# Designing a minibinder against a halobacterial blue copper protein

The target is a blue (type 1) copper domain-containing protein from Halobacteria, possibly a single domain of it.

Target sequence: MKGAAGFDGSVADETDAKSPTVKVGAQSEKGPYAFDPAVIRVSTGTEVTWQWTGKGSVHNVVAKGGAFSSGDPVSDASATYSHTFEESGTYLYYCDPHRSLGMKGAVVVEK

Starting binder sequence: SSMSADAAIYRVLKPLQERGIELTAEAVSIIENFIKSVAESIPKESPKAFRKRLQEALSKLSPEERKKLENVPAFKAVVASILKELS

A model of the two together, with the target as the first chain:
Amino acid sequence: MKGAAGFDGSVADETDAKSPTVKVGAQSEKGPYAFDPAVIRVSTGTEVTWQWTGKGSVHNVVAKGGAFSSGDPVSDASATYSHTFEESGTYLYYCDPHRSLGMKGAVVVEK
Amino acid sequence: SSMSADAAIYRVLKPLQERGIELTAEAVSIIENFIKSVAESIPKESPKAFRKRLQEALSKLSPEERKKLENVPAFKAVVASILKELS
């Protein structure tokens, strides 16, 4: 997670959460080009929901290696995207239009 | 005139990411704000007025950032598309 906008080095432990959320377009030192929390830990079977803030122009959520994608980037504050993580592992993802600004995150999935 | 602001912005930004061309966050914001303002506020401005606003937006970029953007074919295509719609 080096270079991730808004990342403070910590992992948000959401293993007890039923429906954890991640903000898309959260404020960072580079502007609203961050996922917040940048790194979250969840249990297998958890549905994670990404919620757009409407800031930072267009965003999407794209897994490295293609495991999930929200599709074409959008800027609408009412936009959401959900994915259920069935298998343990670490899933790195990014915002495609803002990848070079460090707009990326991770979901750590454990049993 | 069916292209949304979101689609136009991504049409410019996607090739930059694919080619590993890095702009500052300030430059990215200037580009995004300009394209959004065109799509949302004034589809009826004259081509001359649009060109002036374009040059003003580009002048906010450093010479290096401006050169990177102007060498992206997709940026030229988006600008040409807007000018055609305004004519």
């Amino acid at each position: 997670m080096k270079g991730a906008a808004g990342f403070d080095g910590s992992v948000a432990d959401e293993t007890d959460a039923k429906s954890p959320t991640v903000k898309v377009g959260a404020q960072s030192e580079k502007g609203p080009y961050a996922f917040d929390p940048a790194v979250i830990r969840v249990s297998t079977g958890t549905e994670v929901t990404w919620q757009w803030t409407g800031k930072g122009s267009v965003h999407n959520v794209v897994a490295k290696g293609g495991a999930f994608s929200s599709g074409d980037p959008v800027s609408d504050a009412s936009a959401t995207y959900s994915h259920t993580f069935e298998e343990s592992g670490t899933y790195l993802y990014y915002c495609d239009p803002h990848r070079s600004l460090g707009m990326k995150g991770a979901v750590v999935v454990e049993k | 005139s069916s292209m949304s602001a979101d689609a136009a912005i991504y049409r410019v930004l996607k090739p930059l990411q694919e080619r590993g061309i890095e702009l500052t966050a300030e430059a990215v914001s200037i580009i995004e704000n300009f394209i959004k303002s065109v799509a949302e506020s004034i589809p009826k401005e004259s081509p001359k007025a649009f060109r002036k606003r374009l040059q003003e937006a580009l002048s906010k970029l450093s010479p290096e950032e401006r050169k990177k953007l102007e060498n992206v074919p997709a940026f030229k295509a988006v600008v040409a598309s807007i000018l055609k719609e305004l004519s």

All structures and binding outcomes here are computed predictions, untested by experiment.

## Variant 1

Could p.Leu13Met, p.Glu22Arg and p.Leu23Val cost the starting binder some of its predicted grip?

Yes, the predicted grip loosens greatly, so the starting design remains the incumbent, the best so far. In the binder's first helix, Met13 rests against target Pro97 as leucine did. In the following loop, Arg22 loses a faint contact with target Ser100, while Val23 only grazes the target. Binder Glu32 loses its hydrogen bond to target Tyr33, which may contribute, but no single change can be blamed.

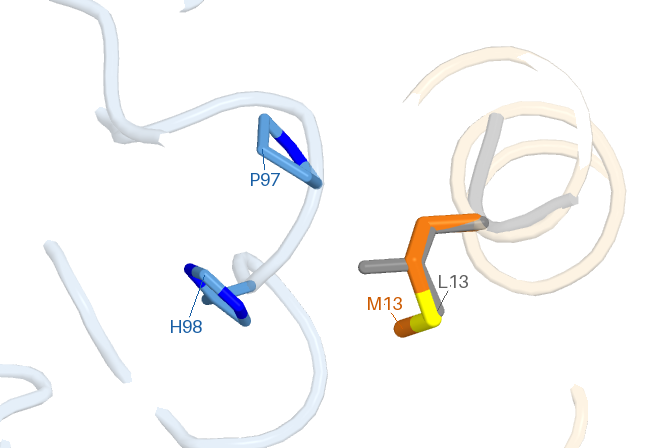
The p.Leu13Met change beside target Pro97 and His98, with the old side chain gray, the new one orange and target residues blue. Here and below, any dashes link polar atoms that lie close in one sampled model; a bond that most other predictions lack is treated as absent in the text.

## Variant 2

Is the variant with p.Ser4Asn and p.Ser29Ala predicted to be a stronger binder?

Yes, stronger in the prediction, and it becomes the incumbent, carrying both changes forward. The contacts do not explain the gain. Binder loop position 4 makes no lasting target contact, and position 29, in the second helix, just brushes target Tyr33 before and after. Alanine favors helices more than serine does and might steady this one.

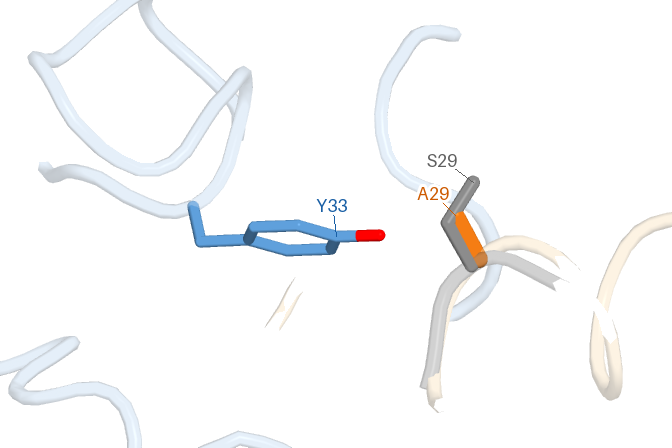
The p.Ser29Ala change beside target Tyr33.

## Variant 3

Is the variant with p.Ile31Val and p.Gln55Asp expected to bind less or more avidly than the incumbent?

About equally avidly, by prediction, and neither change is kept. These binder positions, in the second and third helices, make no lasting target contact before or after. That probably explains why a smaller side chain and an added charge matter so little.

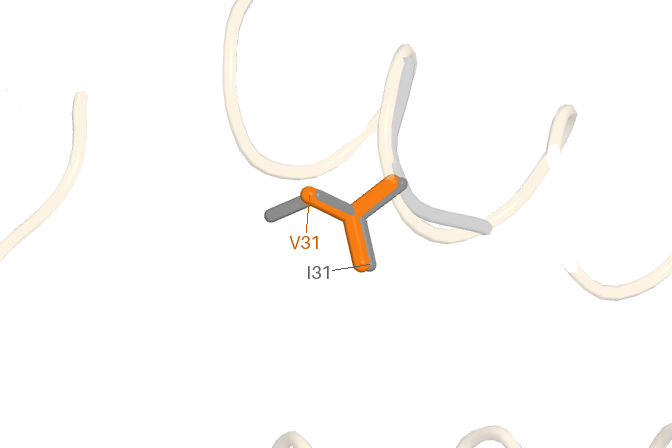
The p.Ile31Val change, with no target residue near enough to draw.

## Variant 4

Could p.Asp6Asn and p.Gln17Glu weaken the binder's modelled hold?

Yes, the modelled hold weakens, and the incumbent stays. Both changes lie in the first helix. Binder Asp6 touches target Val58 and Val74 and hydrogen-bonds to the side chain and backbone of Ser75; asparagine loses Val74 and the backbone bond. Binder Glu17 still bonds to target Ser100 but trades the backbone of Pro97 for that of Arg99. Unlike glutamine, charged glutamate cannot donate a hydrogen bond to a backbone carbonyl, which may account for the switch.

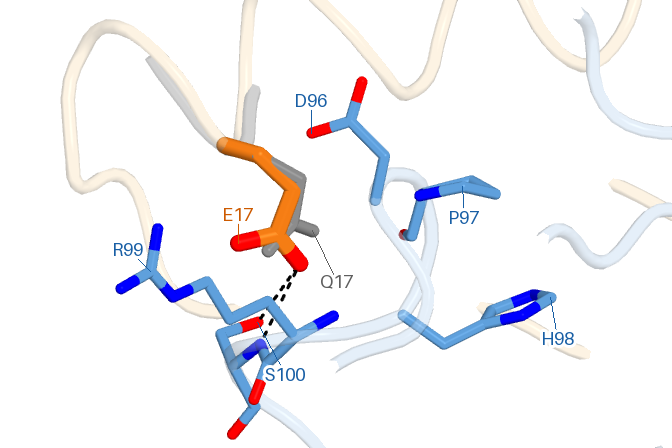
The p.Gln17Glu change beside the target loop from Asp96 to Ser100.

## Variant 5

Do p.Leu13Met and p.Ala29Leu make a stronger predicted binder?

No, a much weaker one, and both are dropped. Binder Met13 retains target Pro97, and Leu29 only skims target Tyr33, as alanine did. Nearby, binder Ala25 loses target Leu101. Extra bulk at 29 may shift the second helix, or flexible methionine may fit less well than leucine at 13.

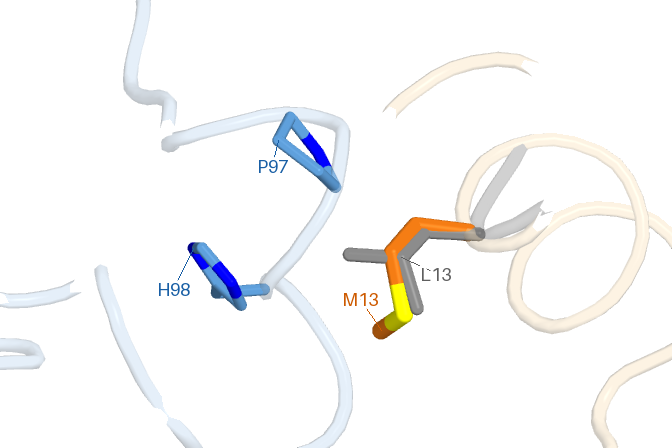
The p.Leu13Met change beside target Pro97 and His98.

## Variant 6

With p.Leu23Lys, p.Ala25Pro and p.Glu32Asp, should predicted binding be less or more avid?

Far less avid, and the incumbent stays. The variant has no reliable modelled placement, so its contacts are unknown. In the incumbent, binder Leu23 grazes target Leu101, and Ala25 lies against target Lys30 and Leu101. Binder Glu32 touches target Ser57 and hydrogen-bonds to Tyr33 and His98. Aspartate has the same charge but may be too short to reach those partners.

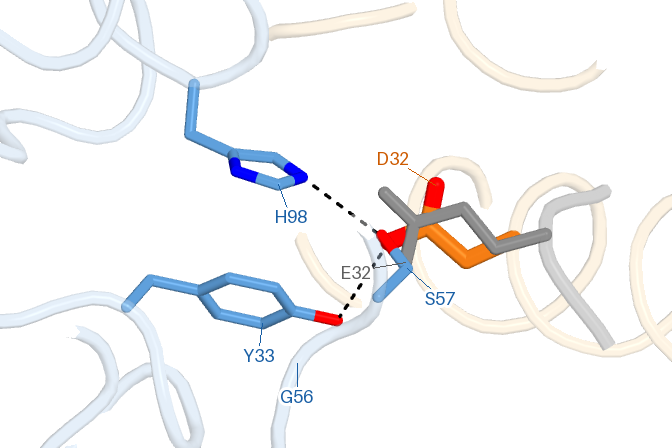
The p.Glu32Asp change beside target Tyr33, Gly56, Ser57 and His98.

## Variant 7

Could p.Ile9Val, p.Tyr10Phe and p.Gln17Glu cost the binder some predicted grip?

Yes, the predicted grip loosens, and none is retained. In the first helix, binder Val9 still meets target Val58. Binder Phe10 keeps tyrosine's contacts with target Pro73, Asp96 and Pro97, but without the hydroxyl it cannot hydrogen-bond to Asp96. Binder Glu17 again swaps the backbone of target Pro97 for that of Arg99. Either altered bond could contribute.

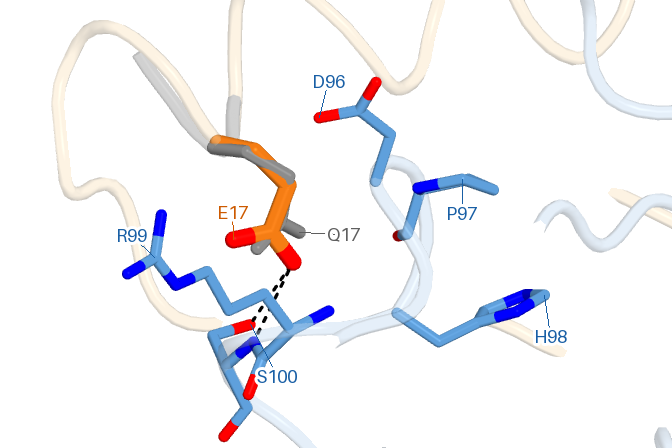
The p.Gln17Glu change beside target residues Asp96 through Ser100.

## Variant 8

Is a binder carrying p.Leu13Ser, p.Ala25Ile and p.Glu32Tyr predicted to be stronger?

No, it is predicted to be far weaker and is set aside. Its position on the target is uncertain, so only the old contacts offer clues. Serine removes most of the nonpolar side chain that covered target Pro97. Isoleucine adds bulk by target Lys30 and Leu101, and tyrosine replaces the carboxylate that bonded to target Tyr33 and His98.

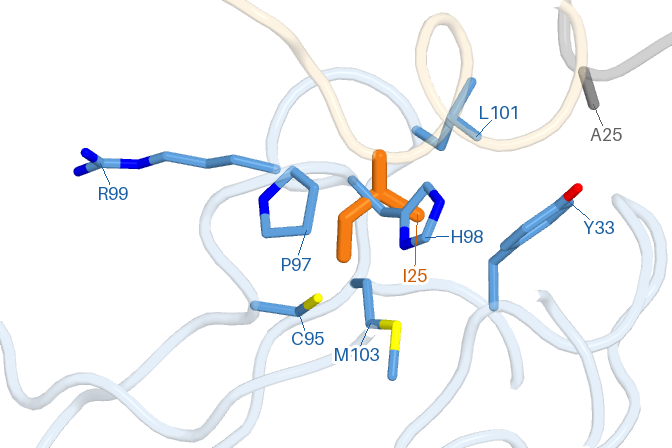
The p.Ala25Ile change, overlaid on the earlier design's pose, near target Tyr33, His98 and Leu101.

## Variant 9

Would p.Tyr10Leu, p.Ala29Leu and p.Glu32Ile make modelled binding less or more avid?

Much less avid, with no dependable bound arrangement, and the incumbent stands. Binder Tyr10 bonded to target Asp96, and binder Glu32 to target Tyr33 and His98. Their nonpolar replacements cannot form those bonds, so both helices plausibly lose an anchor. Leucine at 29 also adds bulk beside target Tyr33.

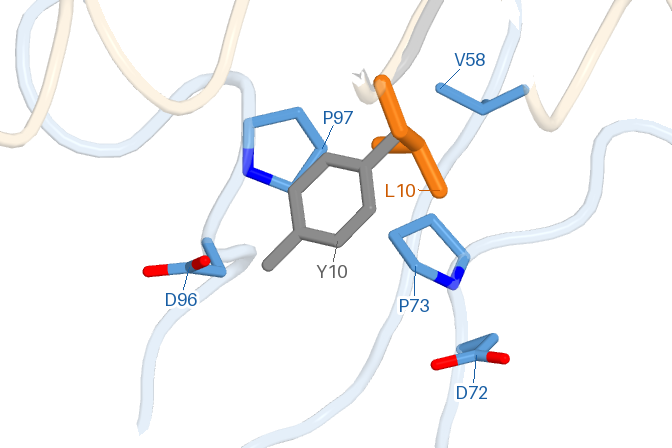
The p.Tyr10Leu change, overlaid on the earlier design's pose, near target Val58, Pro73, Asp96 and Pro97.

## Variant 10

Might p.Ile9Val, p.Leu13Met and p.Lys14Leu loosen the predicted hold?

Yes, the predicted hold loosens, and the changes are discarded. Binder Val9 and Met13 keep target Val58 and Pro97, respectively. Also in the first helix, Lys14 only grazed target Asp96, whereas Leu14 presses against Asp96 and Pro97. Binder Tyr10 leaves those same residues and bonds to target Asp72 instead. Leucine may displace it, so a new contact need not be a gain.

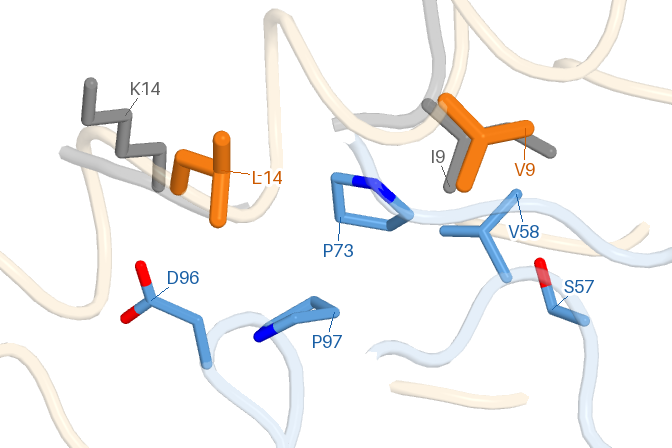
The p.Ile9Val and p.Lys14Leu changes near target Val58, Pro73, Asp96 and Pro97.

## Variant 11

Is the variant with p.Ala29Lys and p.Glu32Pro a stronger binder in the prediction?

No, it is predicted to be much weaker, with no trustworthy placement, and the incumbent stays. Proline at 32 removes the group that bonded to target Tyr33 and His98 and could kink the binder's second helix. Lysine puts a long, charged side chain where alanine just brushed target Tyr33. Either could be disruptive.

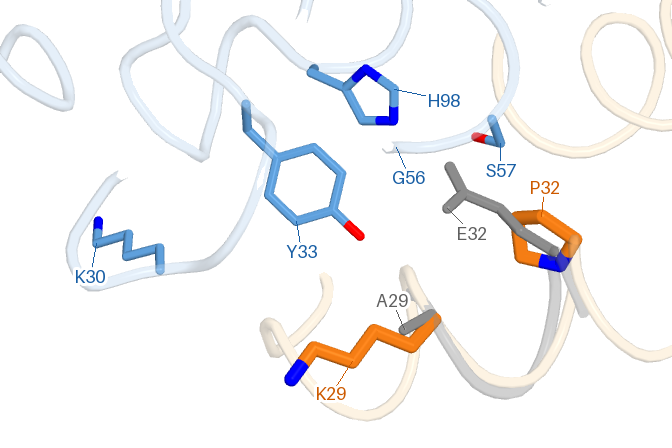
The p.Glu32Pro and p.Ala29Lys changes near target Lys30, Tyr33, Ser57 and His98.

## Variant 12

Are p.Asp6Leu and p.Ile9Tyr expected to make binding less or more avid?

Far less avid, by prediction, and neither is kept. No bound position can be assigned with confidence. Leucine cannot reproduce the hydrogen bonds from binder Asp6 to target Ser75, and a tyrosine ring may be too large where binder Ile9 met target Val58.

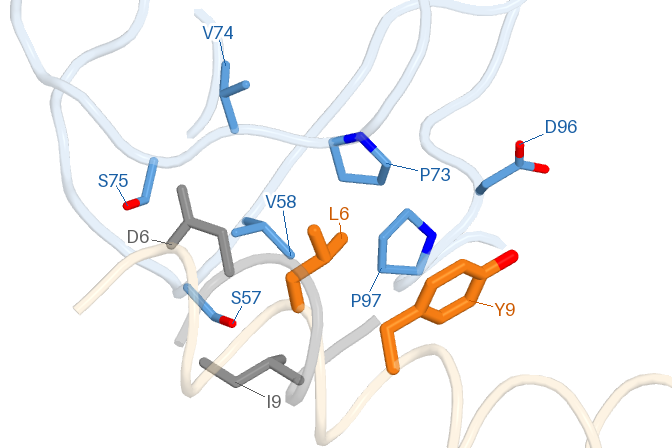
The p.Asp6Leu and p.Ile9Tyr changes near target Val58, Val74 and Ser75.

## Variant 13

Could p.Asp6Leu, p.Tyr10Glu and p.Ala29Trp reduce the binder's computed grip?

Yes, the computed grip falls sharply, and the incumbent remains. The placement is again unreliable, leaving the causes to inference. Leucine gives up the bonds to target Ser75. Glutamate replaces the ring that lay against target Pro73 and Pro97 and may repel target Asp96, while tryptophan could crowd target Tyr33.

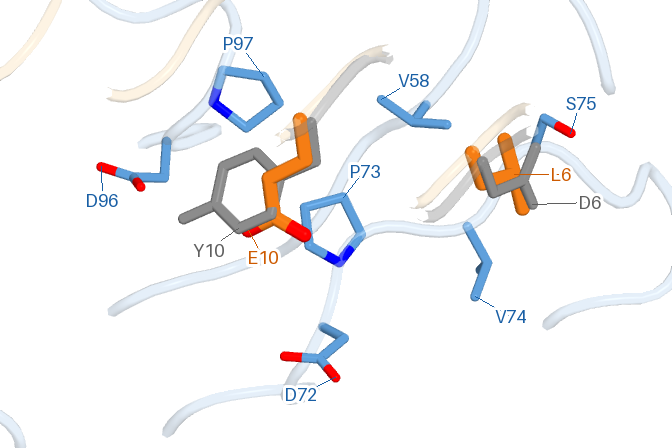
The p.Asp6Leu and p.Tyr10Glu changes, overlaid on the earlier design's pose, near target Pro73, Ser75, Asp96 and Pro97.

## Variant 14

Do p.Ala25Pro and p.Val28Thr yield a stronger predicted binder?

No, it is predicted to bind about as well, and the incumbent stays. Binder Pro25 keeps target Lys30 and Leu101, and Thr28, shaped much like valine, keeps Leu101. Proline is often tolerated near the start of a helix, as here. This suggests that the other changes mattered more in variant 6.

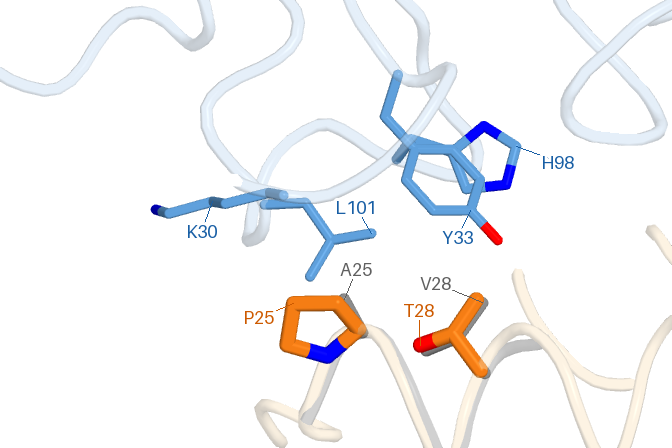
The p.Ala25Pro and p.Val28Thr changes near target Lys30, Tyr33, His98 and Leu101.

## Variant 15

Should the variant with p.Leu13Phe, p.Gln17Val and p.Ala25Trp bind less or more avidly in the model?

Less avidly in the model, so it is not adopted. Binder Phe13 still meets target Pro97, and Trp25 adds target Gly31 and Tyr33 to alanine's contacts. Binder Val17 touches Pro97 but loses glutamine's hydrogen bonds to target Pro97 and Ser100. The broader contact may fail to repay that loss, or the large rings may themselves fit poorly.

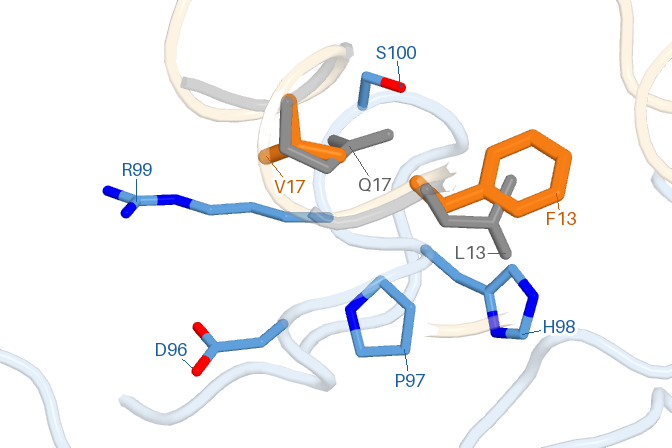
The p.Gln17Val and p.Leu13Phe changes beside target residues Asp96 through Ser100.

## Variant 16

Could p.Tyr10Leu and p.Ala25Val cost the binder some of its predicted hold?

Yes, a great deal of it, and both are dropped. Binder Leu10 keeps target Pro73 and Pro97 and gains Val58, but loses Asp96 entirely. Binder Val25 adds target Tyr33. Elsewhere, binder Asp6 loses target Val74 and binder Leu13 loses target Pro97, suggesting that the first helix sits differently, perhaps for want of tyrosine's ring and hydroxyl.

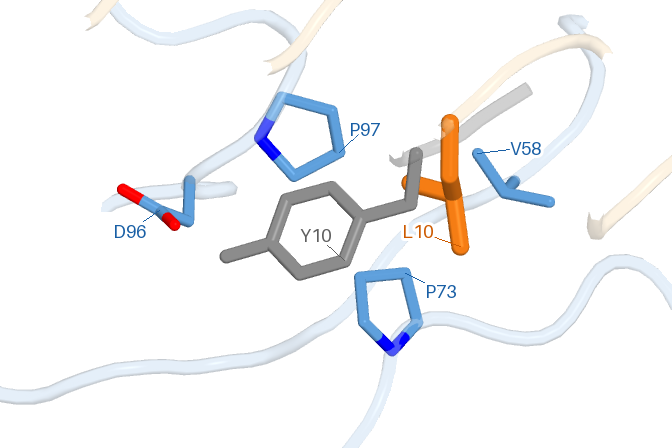
The p.Tyr10Leu change beside target Val58, Pro73, Asp96 and Pro97.

## Variant 17

Is the variant with p.Asp6Ser and p.Val28Thr modelled as a stronger binder?

No, it is modelled as weaker, and the incumbent stands. Binder Ser6 still hydrogen-bonds to target Ser75 but loses the backbone bond and the contacts with Val58 and Val74. Binder Thr28 keeps target Leu101, although Ala25 loses it. Since Thr28 was tolerated in variant 14, the short, uncharged serine is the likelier cause.

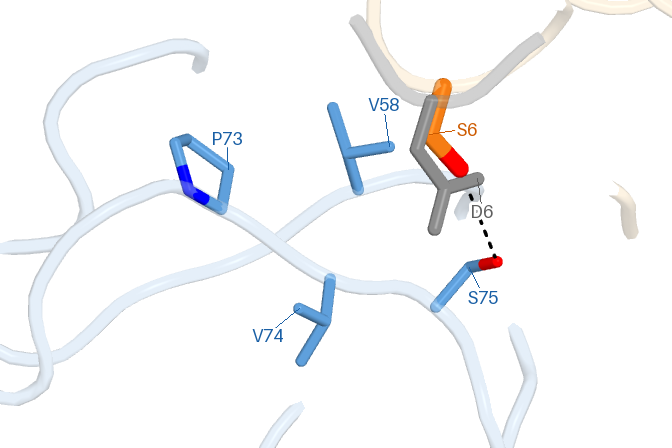
The p.Asp6Ser change beside target Val58, Pro73, Val74 and Ser75.

## Variant 18

With p.Met3Phe, p.Pro15Glu and p.Ser46Thr, is predicted binding less or more avid?

More avid, and this becomes the incumbent with all three changes. None of these binder positions makes lasting target contact before or after: 3 and 46 are in loops, and 15 is in the first helix. Yet binder Lys14 now forms a salt bridge with target Asp96. Binder Gln17 leaves target Pro97 and bonds to the Asp96 backbone, while binder Asp6 loses target Val74. Removing a proline might let the helix settle differently, though no variant isolates that effect.

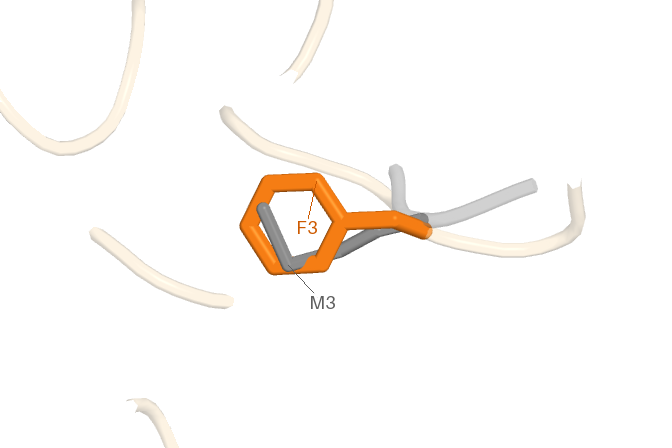
The p.Met3Phe change, with no target residue close enough to show.

## Variant 19

Could p.Asp6Ser, p.Tyr10Phe and p.Lys14Leu loosen the binder's predicted grip?

Yes, the predicted grip loosens greatly, and the incumbent stays. Binder Ser6 only grazes target Val58 and Ser75, without aspartate's hydrogen bonds. Binder Phe10 preserves the ring contacts but loses the bond to target Asp96, and Leu14 gives up the salt bridge and all lasting target contact. Together, the changes appear to strip the first helix of much of its polar anchoring.

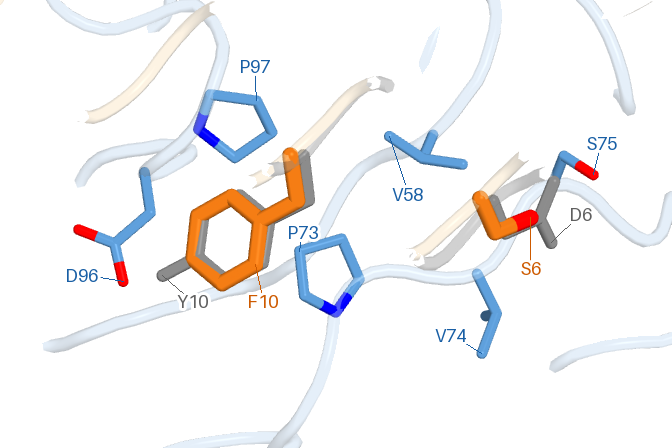
The p.Tyr10Phe and p.Asp6Ser changes near target Val58, Pro73, Ser75, Asp96 and Pro97.

## What the target wants from a binder

The best design is variant 18, which adds p.Met3Phe, p.Ser4Asn, p.Pro15Glu, p.Ser29Ala and p.Ser46Thr to the start. Its interface is confidently modelled, and it is predicted to bind better than the starting design.

Final binder sequence: SSFNADAAIYRVLKELQERGIELTAEAVAIIENFIKSVAESIPKETPKAFRKRLQEALSKLSPEERKKLENVPAFKAVVASILKELS

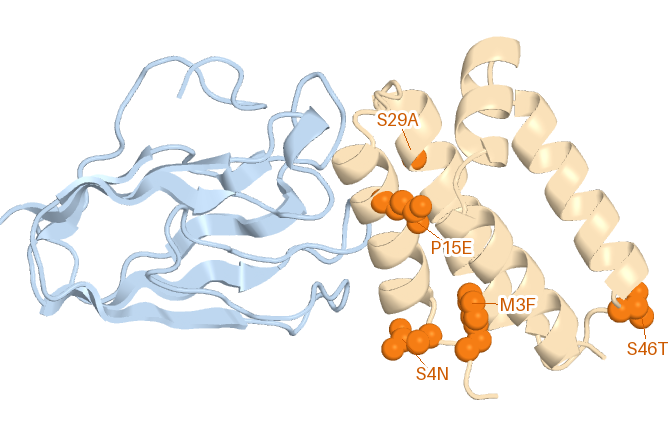
The whole final complex, with the target pale blue, the binder pale orange and side chains that differ from the start as orange spheres.

Because changes always came in groups, preferences at single positions are inferences. On the binder's first helix, the predictions favor aspartate at 6 to bond with target Ser75, tyrosine at 10 to cover target Pro73 and Pro97 and bond with Asp96, and lysine at 14 to pair with that same Asp96. They favor glutamine at 17 for target Ser100 and the neighboring backbone. Medium-sized nonpolar side chains, Ile9 and Leu13, suit target Val58 and Pro97.

On the second helix, they favor glutamate at 32 to reach target Tyr33 and His98, with alanine at 29. Compact side chains suit target Leu101: alanine or proline at binder position 25, and valine or threonine at 28.

The predictions argue against removing or shortening the polar anchors, adding bulk at 29, or putting methionine at 13. They favor preserving the interface residues while exploring the positions around them, where both predicted gains arose.